Mutations in a minibinder designed against ribosomal protein uL13

The target is large ribosomal subunit protein uL13 from the Parcubacteria group.

Target sequence: MEHTTIEATGKKIGRLASEIAILLMGKNRPDFARNAIPNIKVKVTNASKISVTSKKMDNEVYKNYSGYPGGLKERPMKKVVADKGMKEVLRIAIKGMLPKNKLRDRMMKNLIISE

Starting binder sequence: DDDFPEDVEVEVLEIFERDGKTWVRLRLRYGNYERIVEVEIEEEDDLEEIIFEVRLFYYPIFKDEIKNQ

This is the structural model for those sequences.
């Protein structure tokens, strides 16, 4: 069993998720096989410190019938993190990058994320 | 069932200035649901990265709205 630890502090979430997905698939290994799950565990530390560029996402523009300009300010990052945690957000991102087949959920079981 | 964040469609509608800052207006679609989102951007920001993050953070919001119908 191979173990890999990835420090998440300051890393961009999209790049981090892509890196982890490659490890879970074993694409970085010379013995990669599309129907095989590598014997590896991937541990991610400090997921709460991941860098998010879009944290200035402040507004949802909603044109209302009365003609008032503007919309409600919205903090989707804060809402999602409060409801689901940053580790779940990262898990969703990684799962979305894995092949959509029967092995995906098994690959995800090799992933451990800690805040 | 096995929906993914990339299933959220994102369209760049407009790049504009407001209050001395630059914004991008995005249309997000997931199934029959739609949101219009504005994100403040800076010169060094990667728009593709911002779009990925918007898709990722709004995906669970869309899923919750569908489940609560």
């Amino acid at each position: 069993m191979e173990h890999t630890t990835i420090e998440a502090t300051g890393k961009k979430i999209g790049r981090l998720a892509s890196e982890i997905a490659i490890l879970l698939m074993g694409k970085n290994r010379p013995d990669f096989a599309r129907n095989a799950i590598p014997n590896i565990k991937v541990k991610v530390t400090n997921a709460s410190k991941i860098s998010v560029t879009s944290k200035k996402m402040d507004n949802e523009v909603y044109k209302n019938y009365s003609g008032y300009p503007g919309g409600l300010k919205e903090r989707p990052m804060k809402k999602v993190v409060a409801d689901k945690g940053m580790k779940e957000v990262l898990r969703i991102a990684i799962k979305g990058m894995l092949p959509k087949n029967k092995l995906r959920d098994r690959m995800m079981k090799n992933l451990i994320i800690s805040e | 069932d096995d929906d993914f964040p990339e299933d959220v469609e994102v369209e760049v509608l407009e790049i504009f200035e407001r209050d001395g800052k630059t914004w991008v207006r995005l249309r997000l679609r997931y199934g029959n649901y739609e949101r219009i989102v504005e994100v403040e951007i800076e010169e060094e920001d990667d728009l593709e990265e911002i779009i990925f993050e918007v898709r990722l953070f709004y995906y669970p919001i869309f899923k919750d709205e569908i489940k609560n119908q």

All structures and effects described here are computed predictions, and no binding has been measured.

If F4K+E53T+Y58L is introduced into the starting binder, the first parent, binding is predicted to be greatly impaired. In the parent, loop residue F4 rests against target K100 and R104. On the helix, E53 hydrogen-bonds to the backbone of target T53 and S54, and Y58 to target E74. The variant cannot be placed reliably, but threonine probably lacks the reach of glutamate, and leucine has no hydroxyl to offer.

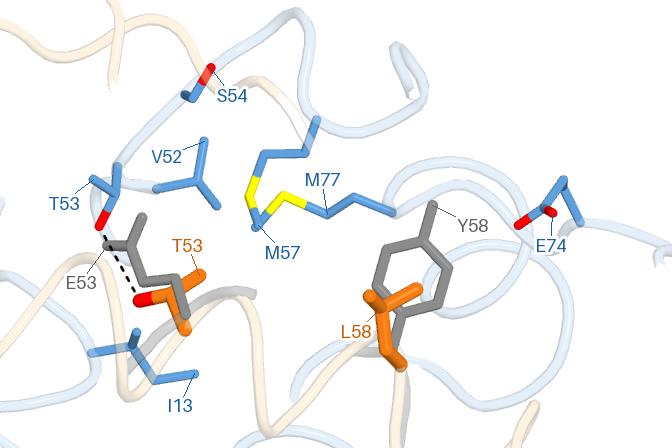
E53T and Y58L near target T53, S54, M57 and E74, with old side chains gray, new ones orange and target residues blue. Each close-up shows one of several predicted models, with close polar atoms joined by dashes; the description keeps to bonds found in a majority of the models.

Predicted binding after F4Y+F52R+F57M is far worse than that of the parent. Both helix phenylalanines cover nonpolar surface: F52 lies on target I13, G14 and M97, and F57 on target V52, M77, V80 and V89. No dependable complex emerges, plausibly because arginine brings charge to one patch while methionine fills the other less fully.

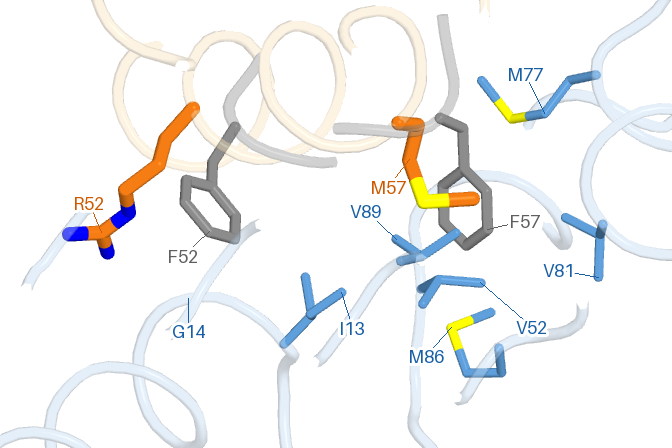
F57M and F52R with target I13, G14, V52, M77 and V89.

With V37Q+E49R+L56Y, binding is expected to fall sharply relative to the parent. Strand residue V37 only grazes the target, but E49 forms a salt bridge with target K12, and L56 sits among target I13, V89, I92 and A93. The new arrangement is uncertain; charge repulsion and crowding by tyrosine are both possible causes.

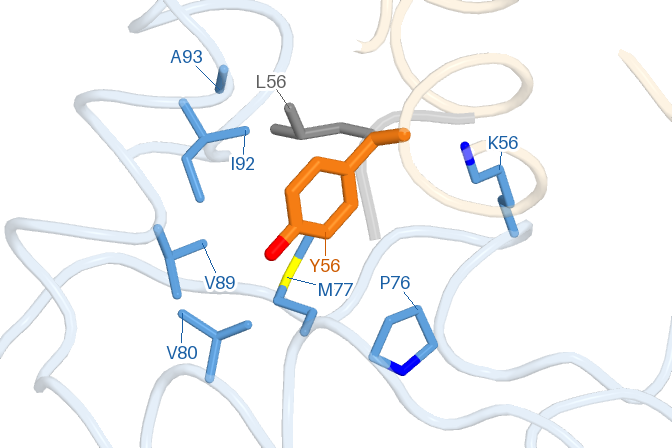
L56Y with target V80, V89, I92 and A93.

If V39Q+L56V+F57L is introduced, the prediction is impaired binding. The binder shifts, and its strand residue 39 moves from target M57 to K56. V56 no longer reaches target I13, and L57 retains only target M77 from the phenylalanine's partners. The smaller helix side chains appear to underfill this hydrophobic surface.

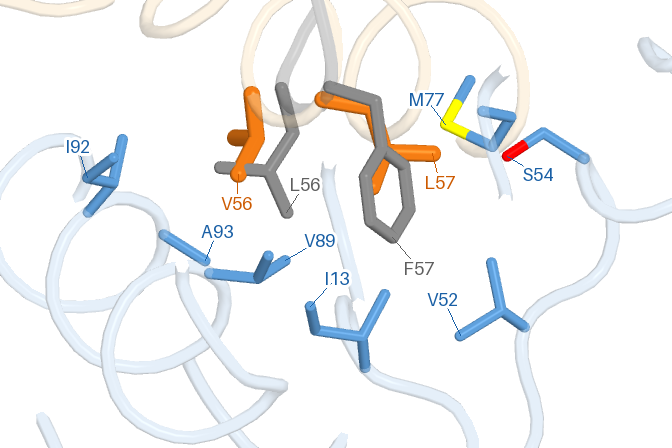
F57L and L56V with target I13, V52, M77 and V89.

Modelled binding after E38Q+F52I+E53V is weaker than the parent's. Strand residue E38 originally leans on target V61, and the variant has no well-defined placement. Valine cannot make the side-chain hydrogen bonds of binder E53, and isoleucine may cover target G14 less well than a flat ring does.

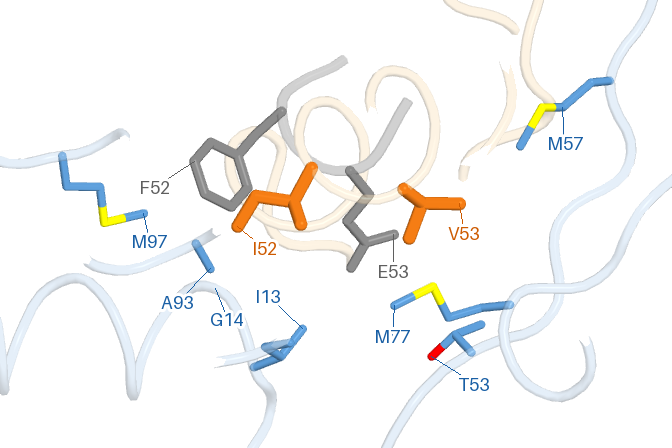
E53V and F52I with target I13, G14, T53 and M97.

Once L56V+F57I is made, binding is expected to decrease relative to the parent. Both positions normally meet target V89 and its nonpolar neighbours. Although the new contacts are unresolved, hydrophobicity alone seems insufficient, since these β-branched replacements are smaller and less suited to a helix.

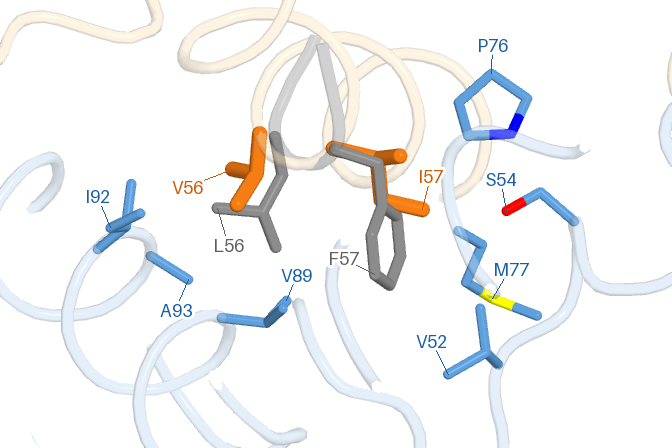
F57I and L56V with target V52, M77, V89 and I92.

Introducing D2S+R25A+V54I is predicted to impair binding. In the parent, D2 pairs with target R104, R25 on a strand skims target V61, and V54 on the helix touches target M57. Lost charge pairing or added bulk could contribute, but without a trustworthy bound structure the cause remains open.

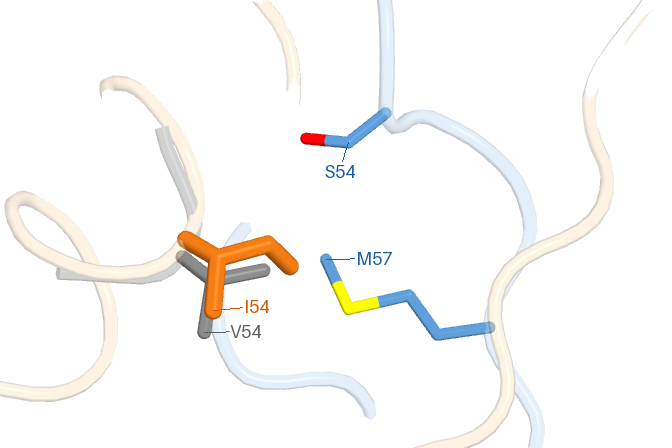
V54I with target S54 and M57.

Computed binding after Y58R+D64R is poorer than that of the parent. Binder Y58 lies against target M57 and P76, while D64, further along the helix, is near target K84. The variant's position is unclear; arginine may replace the ring's packing poorly at 58 and repel the lysine at 64.

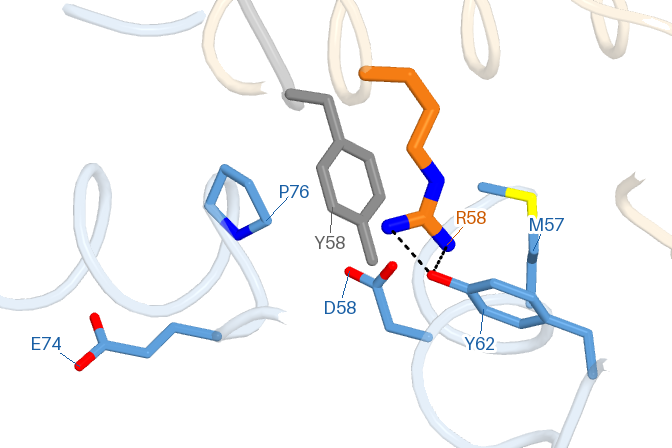
Y58R with target M57, E74 and P76.

With I36L+E53A in place, binding is expected to drop far below the parent's. Binder I36 pairs with target V61 through the backbone, which leucine could also do in principle. Alanine, however, removes the carboxylate that engages target T53 and S54. That loss is a plausible cause, though it is not isolated and no reliable complex is obtained.

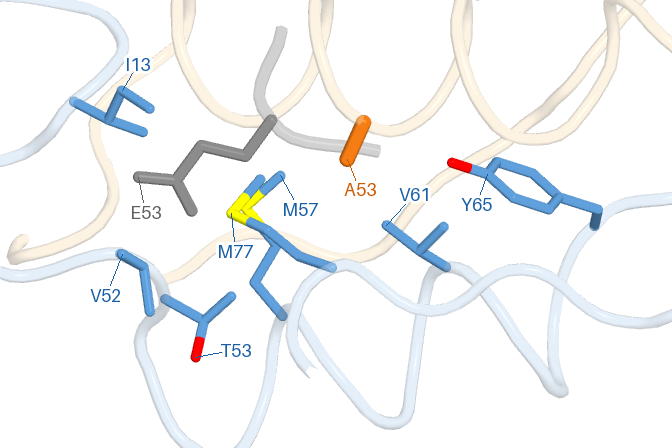
E53A with target I13, V52 and T53.

If F4M+E53Q+D64W is introduced, weaker binding is predicted. Glutamine keeps the length of binder E53 but not its charge, and may accept hydrogen bonds from the target backbone less strongly. The variant also loses the ring beside target K100 and adds bulk near target K84, and its uncertain placement leaves these effects unseparated.

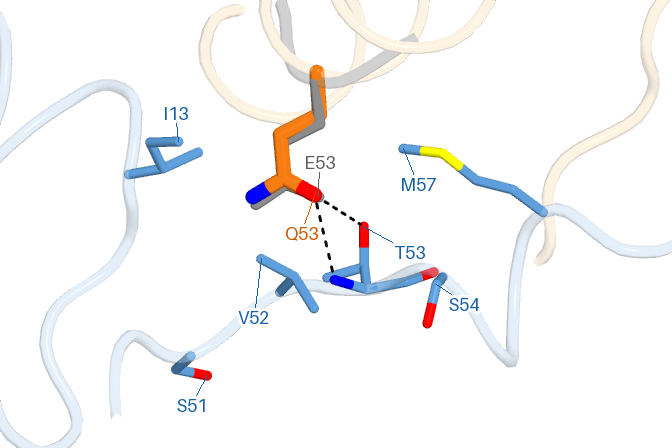
E53Q with target I13, V52, T53 and S54.

Predicted binding after E53S+F57I is much worse than that of the parent, which is still the starting design. No convincing binding mode is found. Serine is probably too short to reach target T53 and S54, and isoleucine too compact to span target V52, M77, V80 and V89.

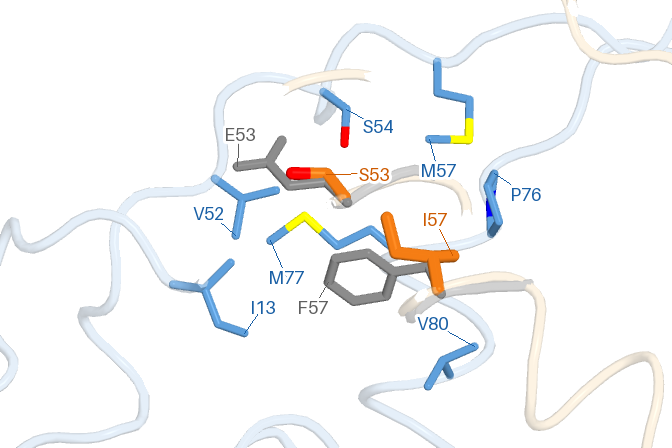
F57I and E53S, laid onto the parent's pose, with target V52, S54, M77 and V80.

Once Y33R+P60I is made, binding is expected to increase greatly relative to the parent. Strand position 33 makes no persistent target contact with either side chain. On the helix, P60 touches target V80 and K84, and isoleucine keeps both while extending to target V89 and I92. It also restores a backbone NH, so fuller packing and a more regular helix are likely explanations, although neither mutation is tested alone. Nearby, binder F57 gains target V81. This variant becomes the parent.

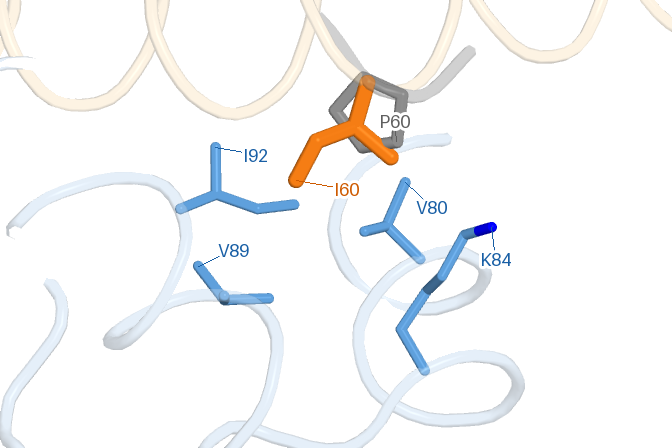
P60I with target V80, K84, V89 and I92.

If E40A+E53K+F57M is introduced, binding is predicted to suffer severely. The binder shifts, and its strand residue 40 loses target K56. K53 still lies against target I13 and V52 but makes none of glutamate's hydrogen bonds, consistent with a site that needs an acceptor. Binder M57 meets only target P76 and M77, giving up target V52, V80, V81 and V89.

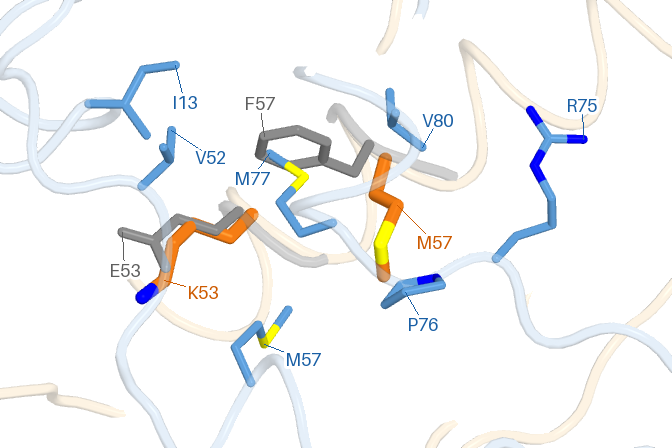
E53K and F57M with target I13, V52, P76, M77 and V80.

Modelled binding after D2E+F4S+Y30F is better than that of the parent. In the N-terminal loop, E2 keeps the salt bridge to target R104 and adds a backbone hydrogen bond to target K100. S4 only brushes target G96 and K100, where phenylalanine had packed, and strand position 30 has no lasting target contact. The loop may settle more easily without the ring, but individual contributions are unknown. All three mutations are carried forward.

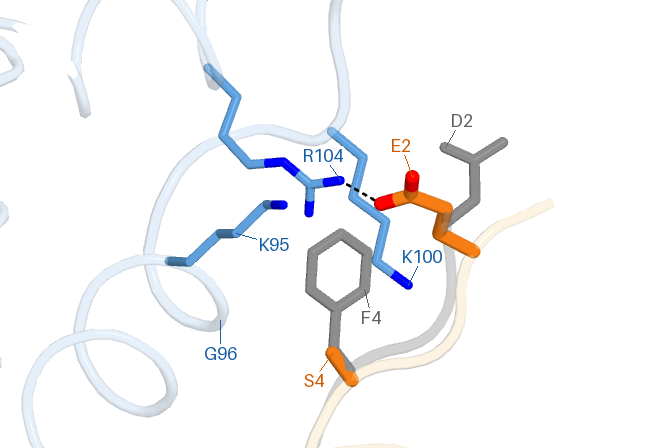
D2E and F4S with target G96, K100 and R104.

With F30Y+I41L+I60L, binding is expected to decrease relative to the parent. Binder positions 30 and 41 do not consistently touch the target before or after. L60 keeps target V80 and K84 but loses target V89 and I92, suggesting that isoleucine's shape matters beyond simply replacing proline. The parent is retained.

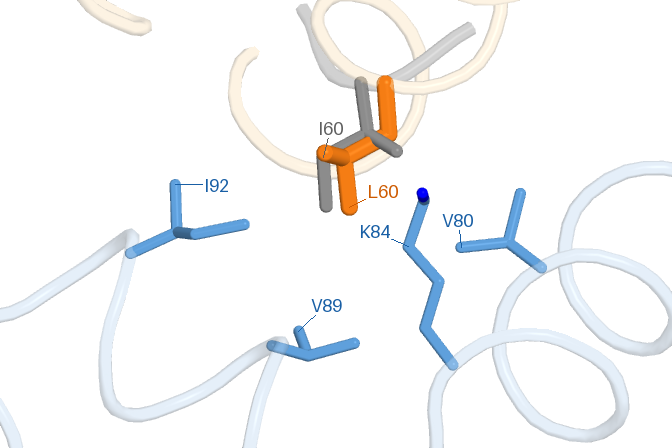
I60L with target V80, K84, V89 and I92.

Introducing V54N+F57Y is predicted to weaken binding. Asparagine gives up valine's contact with target M57, and Y57 holds target M77 and V80 but loses target V81 and V89. Both mutations add polar groups, which are probably costly to bury against this nonpolar surface.

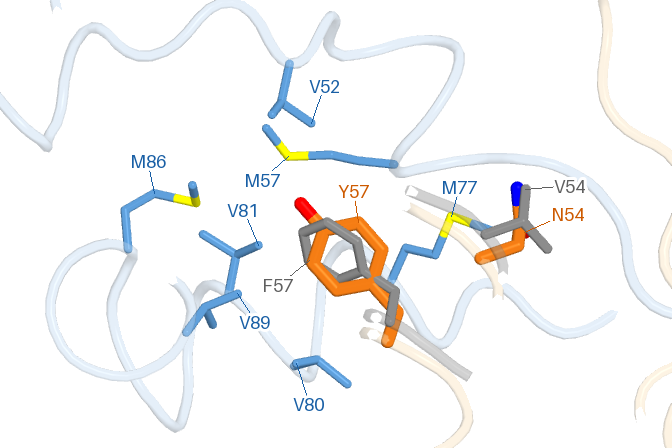
F57Y and V54N with target M57, M77, V80, V81 and V89.

Computed binding after E6F+R18M+E40Q is stronger than that of the parent. Loop residue E6 scarcely reaches target G96, whereas F6 lies against target G96 and M97. Strand position 18 remains without a stable target contact. Q40 trades packing against target K56 for packing and a backbone hydrogen bond with target M57, and binder E38 gains a backbone bond to target N59. Longer strand pairing and added nonpolar contact could both contribute, and all three mutations are kept.

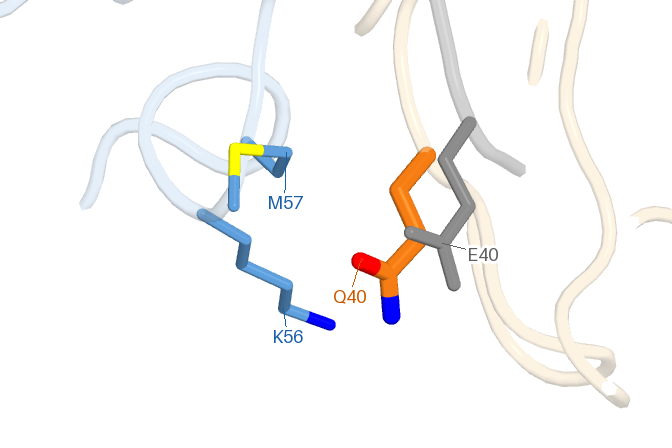
E40Q with target K56 and M57.

The best design carries D2E+F4S+E6F+R18M+Y30F+Y33R+E40Q+P60I. It is predicted to bind far better than the starting design, and its interface is modelled with confidence.

Final binder sequence: DEDSPFDVEVEVLEIFEMDGKTWVRLRLRFGNRERIVEVQIEEEDDLEEIIFEVRLFYYIIFKDEIKNQ

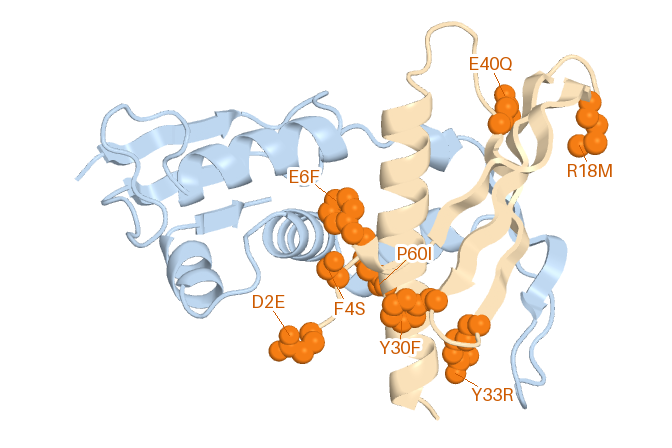
The final complex, with the target pale blue, the binder pale orange and side chains that differ from the start as orange spheres.

The predictions favor a binder helix with closely fitting hydrophobic side chains: F52 on target G14, A93 and M97; L56 on target I13, V89, I92 and A93; F57 on target V52, M77, V80, V81 and V89; and I60 reaching from target V80 to I92. Beside these they favor glutamates, with E53 accepting hydrogen bonds from target T53 and S54, and E49 from the backbone of target I13 and G14.

They also favor a strand whose backbone at binder positions 36, 38 and 40 pairs with target V61, N59 and M57. Around the rim, the best model places binder F6 on target G96 and M97, and acidic residues opposite target K56, K84 and K100, while the ring at binder position 4 appears dispensable.

The predictions disfavor shortening, neutralizing or reversing the charge of binder E53, shrinking L56 or F57 or changing either to tyrosine, and proline or leucine at 60. Arginine at binder positions 49, 52, 58 or 64 likewise appears only in variants predicted to bind less well. Because every variant combines mutations, these preferences for single positions remain inferences.